Sequence edits in a minibinder against a bacterial glyoxalase

The target is a bacterial glyoxalase, with the sequence: MIDHISLNVSDPAVSRAFYVKALAPLGYEVAAEYGPVVGLKAADAEGGPGADLWLAPAMDPAPVHLALTAATAEQVDAFHTAALAAGGRDNGVPGERPHYHPGYYAAFVLDPDGNNLEVVCHDGPRAGEPAR

The starting minibinder has the sequence: MEIYVLPFGIVVASDSEEDLRELRDYILENLPERFKERFRRRDIVIYPWEGRSYAIINVPESRENRELRREIVAIVRRFKRRVERRQ

This is the structural model for those sequences.
């Protein structure tokens, strides 16, 4: 399993504000700071004392696709709402993607550098069921 | 001048942006020739943050970067000692 990942960001102040808000529904908090470098860690993460997700300033970062697991479809919905409110760009409304597998429920938001941030719950409702 | 060695790279904090610009040049000048195609000026970003300055040296920990990272840390520590002796 992945221990940690780092994202290169062009504007650390903008990206920190985005990720702290967007990932709060999944229980992420700031776990480490080194000036503009910030590390986020999910509250239920096991492993070392370090962060799971690092945001590090870099010149001309290349976008990636990153998918994080949510425990519930409600967390997927909350992520999408929070990420858009934090200035992200919609890249896929919360909903079922049964062509991946039954119960695949996900949302996609582009972050400030164009990274495709996905949050997915693998035990989600069928399309059209309301989140709680 | 504080040095943080992290999985994604190395962070150097200073009250002097000029010292960090000098550090960047010092690293590039003192890095062994075998690394100069793999590590360039653009891999060091100097960024002001809340009244201080930070050099972010983007050299992730990996088998391929193990020697490069050790060399950069040694160069940074040598530079830090030079700056501290000026005071």
């Amino acid at each position: 399993m992945i221990d940690h990942i780092s994202l290169n960001v062009s504007d650390p102040a903008v990206s920190r504000a985005f990720y702290v808000k967007a990932l709060a529904p999944l229980g992420y908090e700031v776990a480490a700071e080194y000036g503009p470098v910030v590390g986020l860690k999910a509250a239920d993460a096991e492993g070392g004392p370090g962060a799971d997700l690092w945001l590090a300033p870099a010149m001309d970062p290349a976008p990636v696709h990153l998918a994080l697991t949510a425990a519930t479809a409600e967390q997927v919905d909350a992520f999408h709402t929070a990420a858009l409110a934090a200035g992200g760009r919609d890249n896929g409304v919360p909903g079922e993607r049964p062509h991946y597998h039954p119960g695949y429920y996900a949302a996609f938001v582009l972050d400030p550098d164009g990274n495709n941030l996905e949050v997915v719950c693998h035990d989600g409702p069928r399309a059209g069921e309301p989140a709680r | 001048m504080e040095i943080y060695v992290l999985p994604f790279g190395i962070v150097v904090a200073s009250d002097s942006e000029e010292d960090l610009r000098e550090l960047r040049d010092y690293i590039l000048e003192n890095l062994p020739e075998r690394f100069k195609e793999r590590f360039r000026r653009r891999d060091i970003v100097i960024y002001p943050w809340e009244g201080r300055s930070y050099a972010i040296i983007n050299v992730p920990e990996s088998r391929e970067n193990r020697e490069l990272r050790r060399e950069i840390v040694a160069i940074v520590r040598r530079f830090k000692r030079r700056v501290e002796r000026r005071q």

All structures and outcomes here are computed rather than measured, with each edit's effect inferred from a predicted complex.

The first design is Tyr4His + Ile56Val + Asn58Gln. Originally, binder Tyr4 rests on target Tyr34 and Ile56 on target Pro57, whose backbone also hydrogen-bonds with binder Asn58. The variant shows no predicted gain or loss, so the starting sequence remains the working design. All three contacts persist, while Val56 adds target Val37, Gln58 bonds to target Asn8 and binder Leu6 reaches target Trp54. Extra contacts apparently need not bring an advantage.

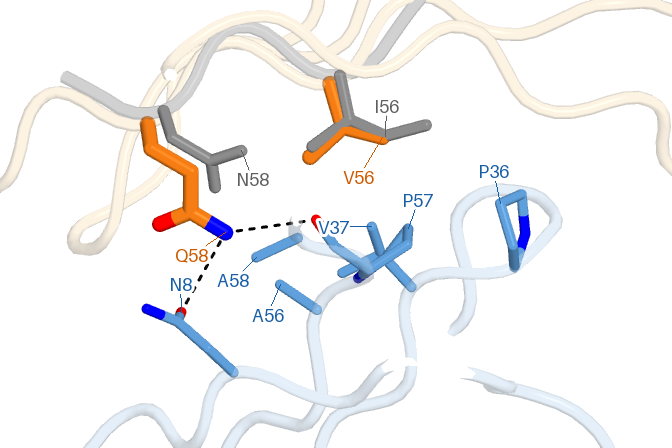
Ile56Val + Asn58Gln near target Asn8, Val37 and Pro57, with old side chains gray, new ones orange and target residues blue. Here and below, any dashes link polar atoms that lie close in one sampled model; the description keeps to bonds found in a majority of the models.

Consider Leu6Tyr + Pro7Thr + Val45Phe, at binder positions that touch target Tyr34, His4 and Ala58, respectively. This combination greatly worsens predicted binding. No reliable bound arrangement emerges, so contacts cannot explain the loss, although the two larger aromatic side chains may crowd the interface.

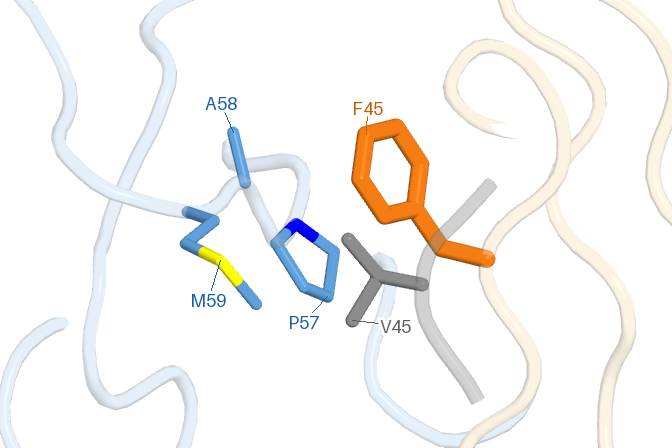
Val45Phe beside target Pro57, Ala58 and Met59.

Ile56Thr + Asn58Gln changes the two binder residues that meet target Pro57. If these edits were made, binding would probably be about the same. Thr56 stays against the proline, and Gln58 keeps the backbone hydrogen bond while adding one to target Asn8. Position 56 seems to tolerate a smaller branched side chain, even a polar one.

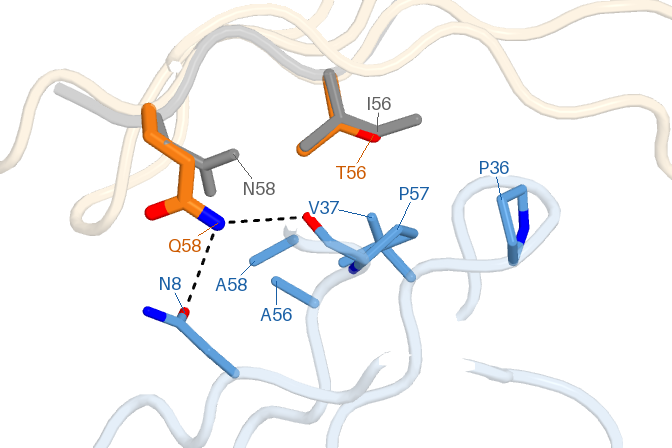
Ile56Thr + Asn58Gln near target Asn8 and Pro57.

Phe8Arg + Tyr54Ala + Ile56Met replaces a binder ring on target Val37 and Ala56, another across target Tyr34, Gly35 and Pro36, and the isoleucine on target Pro57. Edited this way, the binder is expected to bind far less strongly. Its placement becomes uncertain. Putting a charge on a nonpolar patch and removing a broad ring are both plausible causes.

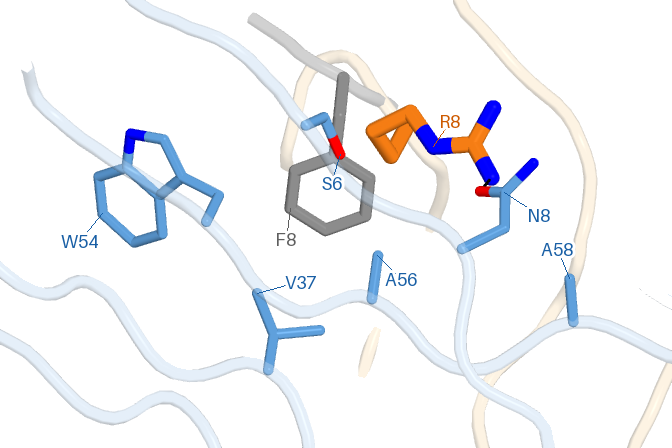
Phe8Arg near target Val37, Trp54 and Ala56.

Phe8Leu + Arg42His alters the binder's contact with target Val37 and Ala56 and its salt bridge to target Asp60. The variant is neither a gain nor a loss in modelled binding. Leu8 lies on target Trp54 and Ala56, His42 meets target Met59, and binder Pro7 leaves target His4. The salt bridge appears dispensable here, unless the new packing offsets its loss.

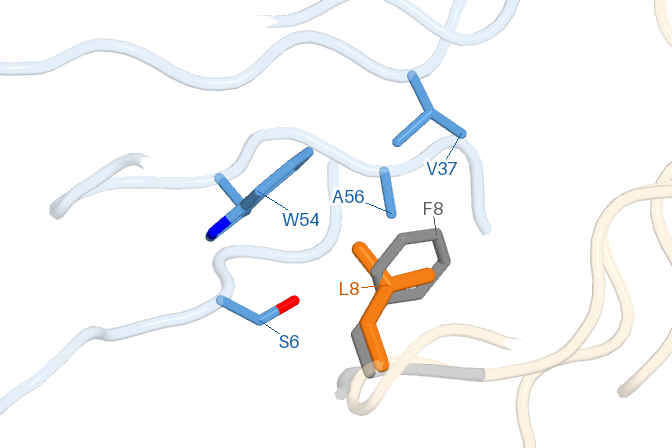
Phe8Leu among target Ser6, Val37, Trp54 and Ala56.

Consider Phe8Met + Tyr47Val, where binder Phe8 touches target Val37 and Ala56, and Tyr47 touches target Pro12 and Pro36. The pair improves predicted binding and enters the working design. Met8 retains target Ala56, Val47 sits against target Pro36 and Pro57, and binder Pro7 loses target His4. Less bulky nonpolar side chains may let the surfaces settle together, though neither edit can be credited alone.

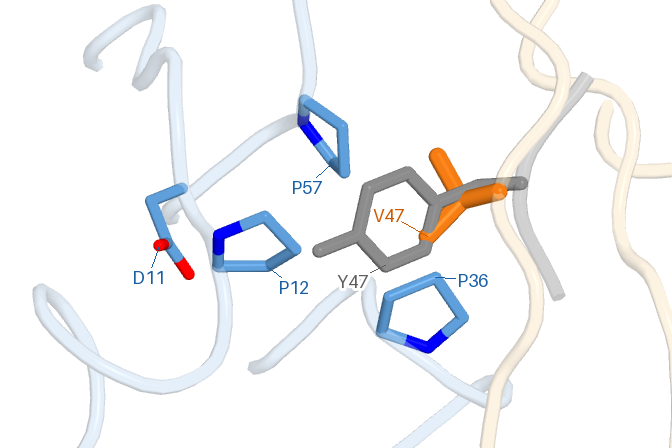
Tyr47Val near target Pro12, Pro36 and Pro57.

The next design is Tyr54Trp + Asn58Leu + Lys80Ala. Binder Tyr54 covers target Tyr34, Gly35 and Pro36, Asn58 bonds to the backbone of target Pro57, and the helical Lys80 has no lasting target contact. With these edits, binding would probably be improved, and all three are carried forward. Binder Trp54 covers the same stretch, Leu58 trades the hydrogen bond for packing against target Ala58, and Met8 shifts from target Ala56 to Val37 and Trp54. Greater burial of nonpolar surface is a likely reason, but the contributions are not separated.

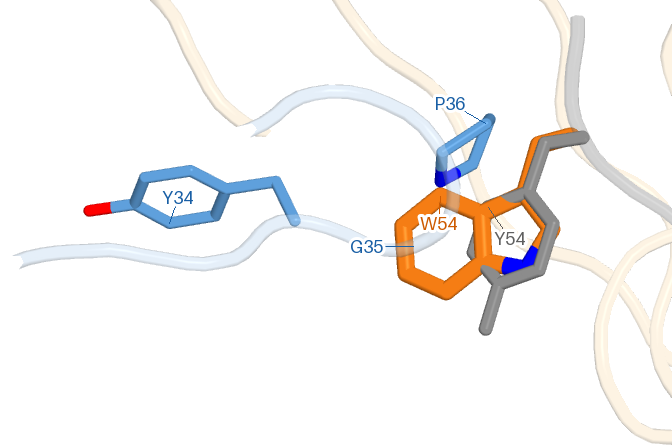
Tyr54Trp over target Tyr34, Gly35 and Pro36.

Tyr4Gly + Pro7Val + Leu58Phe changes binder residues that now touch target Tyr34, His4 and Ala58, respectively. So edited, the binder is predicted to bind much less strongly. Gly4 makes no stable contact, Val7 stays on target His4, Phe58 only grazes target Asn8, and binder Ile56 gains target Val37. Lost packing at positions 4 and 58 could account for the drop, and glycine may also loosen the binder's first strand.

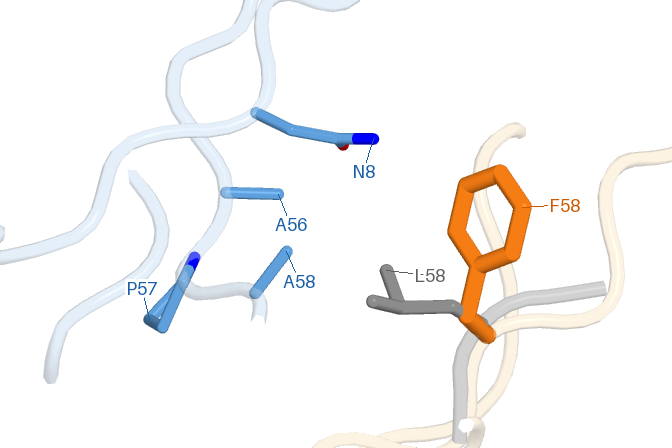
Leu58Phe near target Asn8, Pro57 and Ala58.

Glu61Lys reverses the charge of a binder loop residue with no persistent target contact. The variant is predicted to bind better and becomes the working design. Lys61 also makes no lasting contact, although binder Met8 regains target Ala56. Direct contacts do not explain the gain; longer-range attraction to a target rich in acidic residues is one possibility.

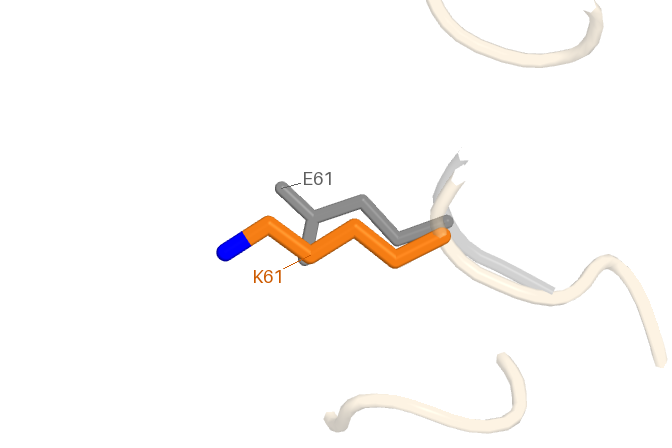
Glu61Lys, with no target residue close enough to be drawn.

Consider Leu6Arg, which replaces a leucine in the binder's first strand that lies against target Tyr34. It sharply worsens modelled binding. Arg6 still touches the tyrosine and even hydrogen-bonds to it, but that bond probably cannot repay the cost of partly burying a charge.

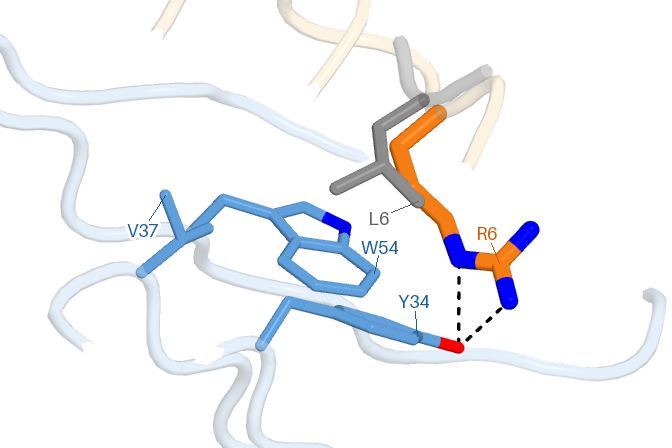
Leu6Arg beside target Tyr34, Val37 and Trp54.

Tyr4His + Trp54Tyr + Leu58Ile affects the binder's contacts with target Tyr34, the Tyr34 to Pro36 stretch and Ala58, respectively. If these edits were made, binding would probably be compromised. His4 and Tyr54 keep their partners, but Ile58 only brushes the target. Binder Met8 loses target Trp54 and Val45 loses target Pro57, despite new packing elsewhere. The smaller ring at 54 and the looser fit at 58 may both contribute.

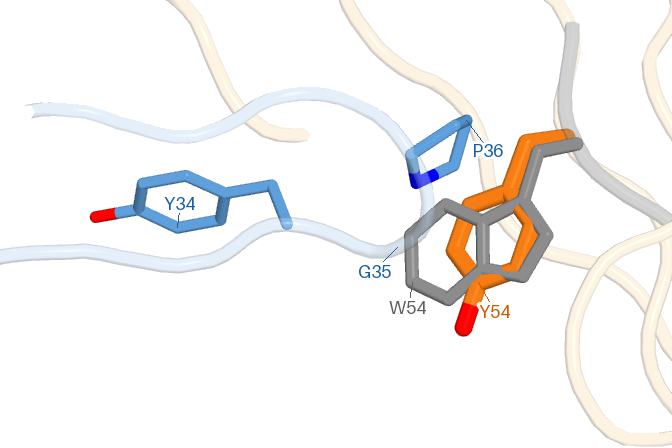
Trp54Tyr over target Tyr34, Gly35 and Pro36.

Tyr4Phe removes the hydroxyl from a binder ring that leans on target Tyr34. With this edit, the binder is expected to bind about as strongly, and the working design keeps tyrosine. Phe4 makes the same contact, suggesting that the hydroxyl contributes little.

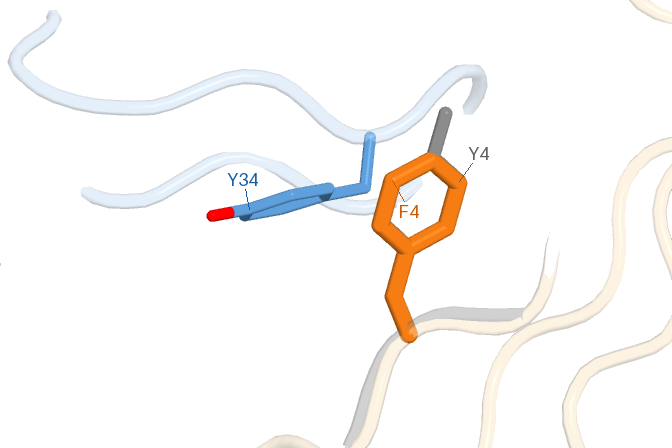
Tyr4Phe beside target Tyr34.

Val11Leu + Trp49Met + Leu58Tyr spans three binder strands. Val11 skims target Tyr34 and Val37, and Leu58 touches target Ala58. Trp49 lies against target Pro12, Ala13, Gly35 and Pro36 and hydrogen-bonds to the Gly35 backbone. The variant is dropped, with far worse predicted binding. Met49 keeps only target Gly35 and Pro36, without the bond, and Leu11 meets target Val37. Tyr58 moves to target Ala56 and bonds to the Pro57 backbone, while binder Val45 loses target Pro57 and Ala58. Loss of the indole ring is a plausible cause, though it is not isolated.

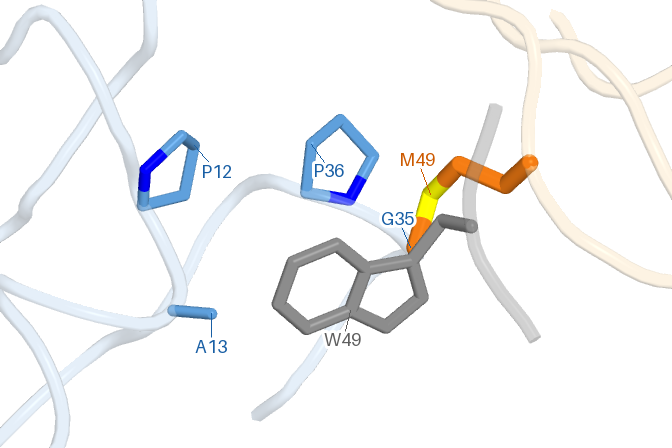
Trp49Met near target Pro12, Ala13, Gly35 and Pro36.

Consider Leu6Val, which shortens a binder side chain resting on target Tyr34. The edit worsens computed binding. Val6 still reaches the tyrosine and binder Ile56 gains target Val37, so no missing partner explains the result. Leucine's length and branching may simply fill the space better.

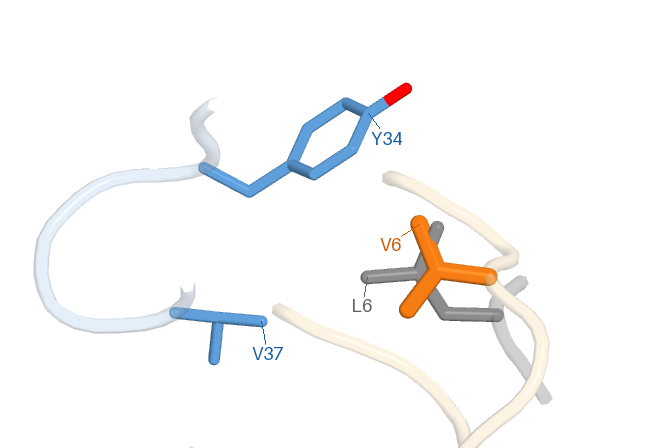
Leu6Val beside target Tyr34 and Val37.

Trp54Val replaces the binder ring spanning target Tyr34, Gly35 and Pro36. If it were made, binding would probably be severely compromised. The binder can no longer be placed with confidence. Because target Gly35 has no side chain, this stretch likely offers a flat surface that a ring can cover and valine cannot.

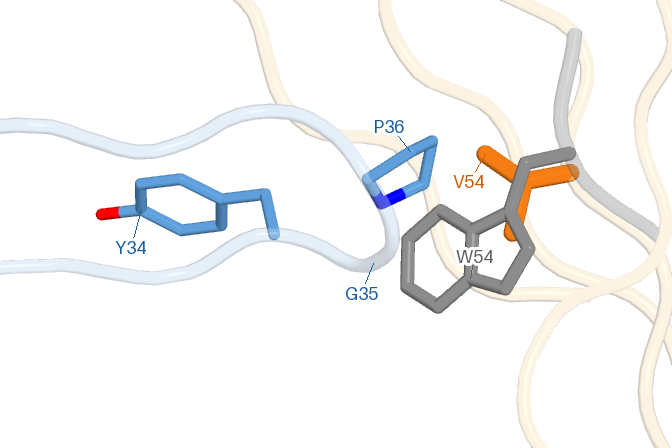
Trp54Val near target Tyr34, Gly35 and Pro36.

Tyr4Trp + Leu6Ile changes both residues of the binder's first strand that contact target Tyr34. Edited this way, the binder is predicted to bind less strongly. Both keep that contact, while Ile6 adds target Trp54, and binder Val11 and Ile56 gain target Tyr34 and Val37, respectively. These contacts do not explain the decline, which may reflect a poorer match in shape.

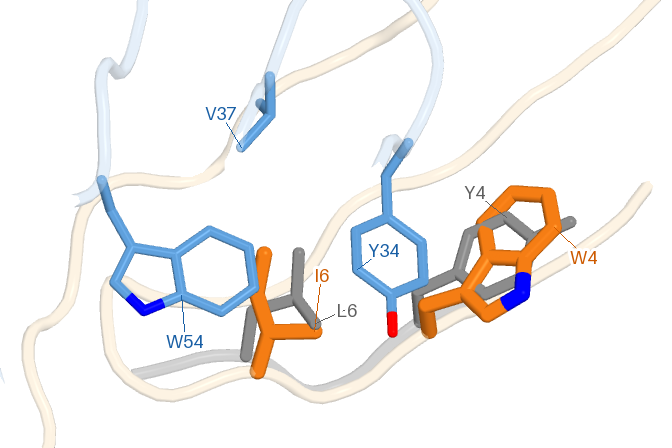
Tyr4Trp + Leu6Ile near target Tyr34, Val37 and Trp54.

In Leu6Phe + Met8Ile + Leu58Met, the outgoing binder leucines touch target Tyr34 and Ala58, and the methionine spans target Val37, Trp54 and Ala56. The variant is predicted to bind worse and is set aside. Phe6 spreads over target Tyr34, Val37 and Trp54, Ile8 keeps only target Trp54, and Met58 shifts to target Ala56. Binder Ile56 gains packing, but Pro7 leaves target His4. Reduced contact from the loop holding positions 7 and 8 may outweigh the additions.

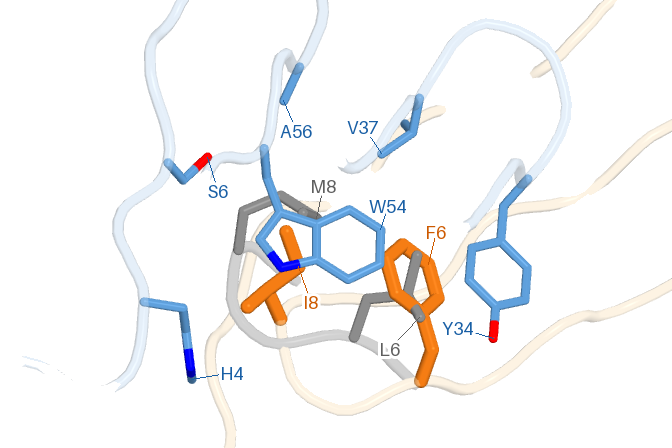
Leu6Phe + Met8Ile near target His4, Tyr34, Val37 and Trp54.

Consider Met8Leu + Val11Ile + Arg42Asn. Binder Met8 touches target Val37, Trp54 and Ala56, Val11 grazes target Tyr34 and Val37, and Arg42 pairs with target Asp60. The combination worsens predicted binding. Ile11 engages both its neighbors more fully, but Leu8 loses target Val37, Asn42 exchanges the salt bridge for contact with target Met59, and binder Pro7 leaves target His4. Similar edits at 8 and 42 are neutral in the starting sequence, so crowding at 11 or an advantage of methionine at 8 may be responsible.

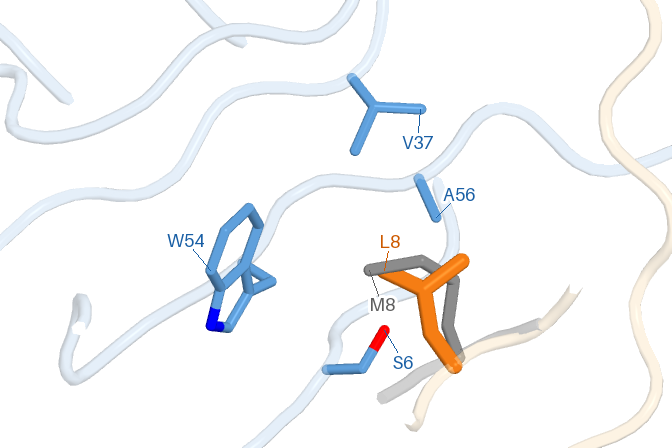
Met8Leu among target Ser6, Val37, Trp54 and Ala56.

The best design overall carries Phe8Met + Tyr47Val + Tyr54Trp + Asn58Leu + Glu61Lys + Lys80Ala. It has a confidently modelled interface and is predicted to bind far better than the start. Its sequence is: MEIYVLPMGIVVASDSEEDLRELRDYILENLPERFKERFRRRDIVIVPWEGRSWAIILVPKSRENRELRREIVAIVRRFARRVERRQ

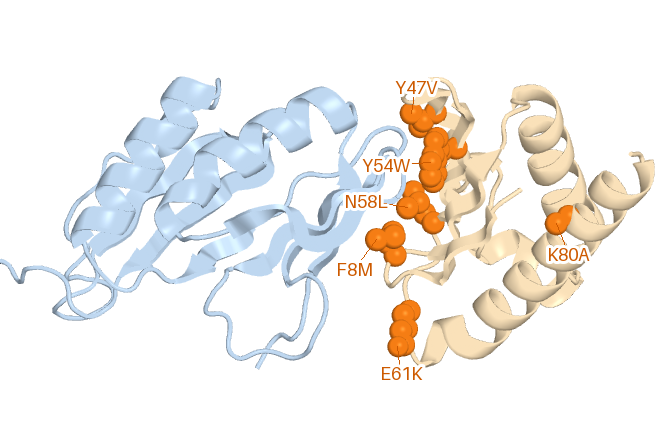
The whole final complex, with the target pale blue, the binder pale orange and side chains that differ from the start as orange spheres.

The predictions favor a largely nonpolar binder face covering target Tyr34 to Val37 and Trp54 to Ala58. Binder position 54 needs a broad aromatic ring over target Gly35, with tryptophan in the best design. Binder Trp49 appears to complement it through packing and a backbone hydrogen bond. Against target Tyr34, leucine is favored at binder position 6, and tyrosine or phenylalanine serves equally at position 4.

Around this core, the predictions favor binder Met8 on target Val37, Trp54 and Ala56, Val47 against target Pro36 and Pro57, and Leu58 on target Ala58, although each is supported only by combined edits. Binder Val45 and Ile56 complete the packing around target Pro57, and lysine is preferred to glutamate at binder position 61. The predictions argue against arginine or valine at position 6 and small side chains at 54, and less directly against glycine at 4, arginine at 8, removal of Trp49 and aromatic rings at 58. Added contacts or hydrogen bonds alone are a poor guide to predicted binding on this surface.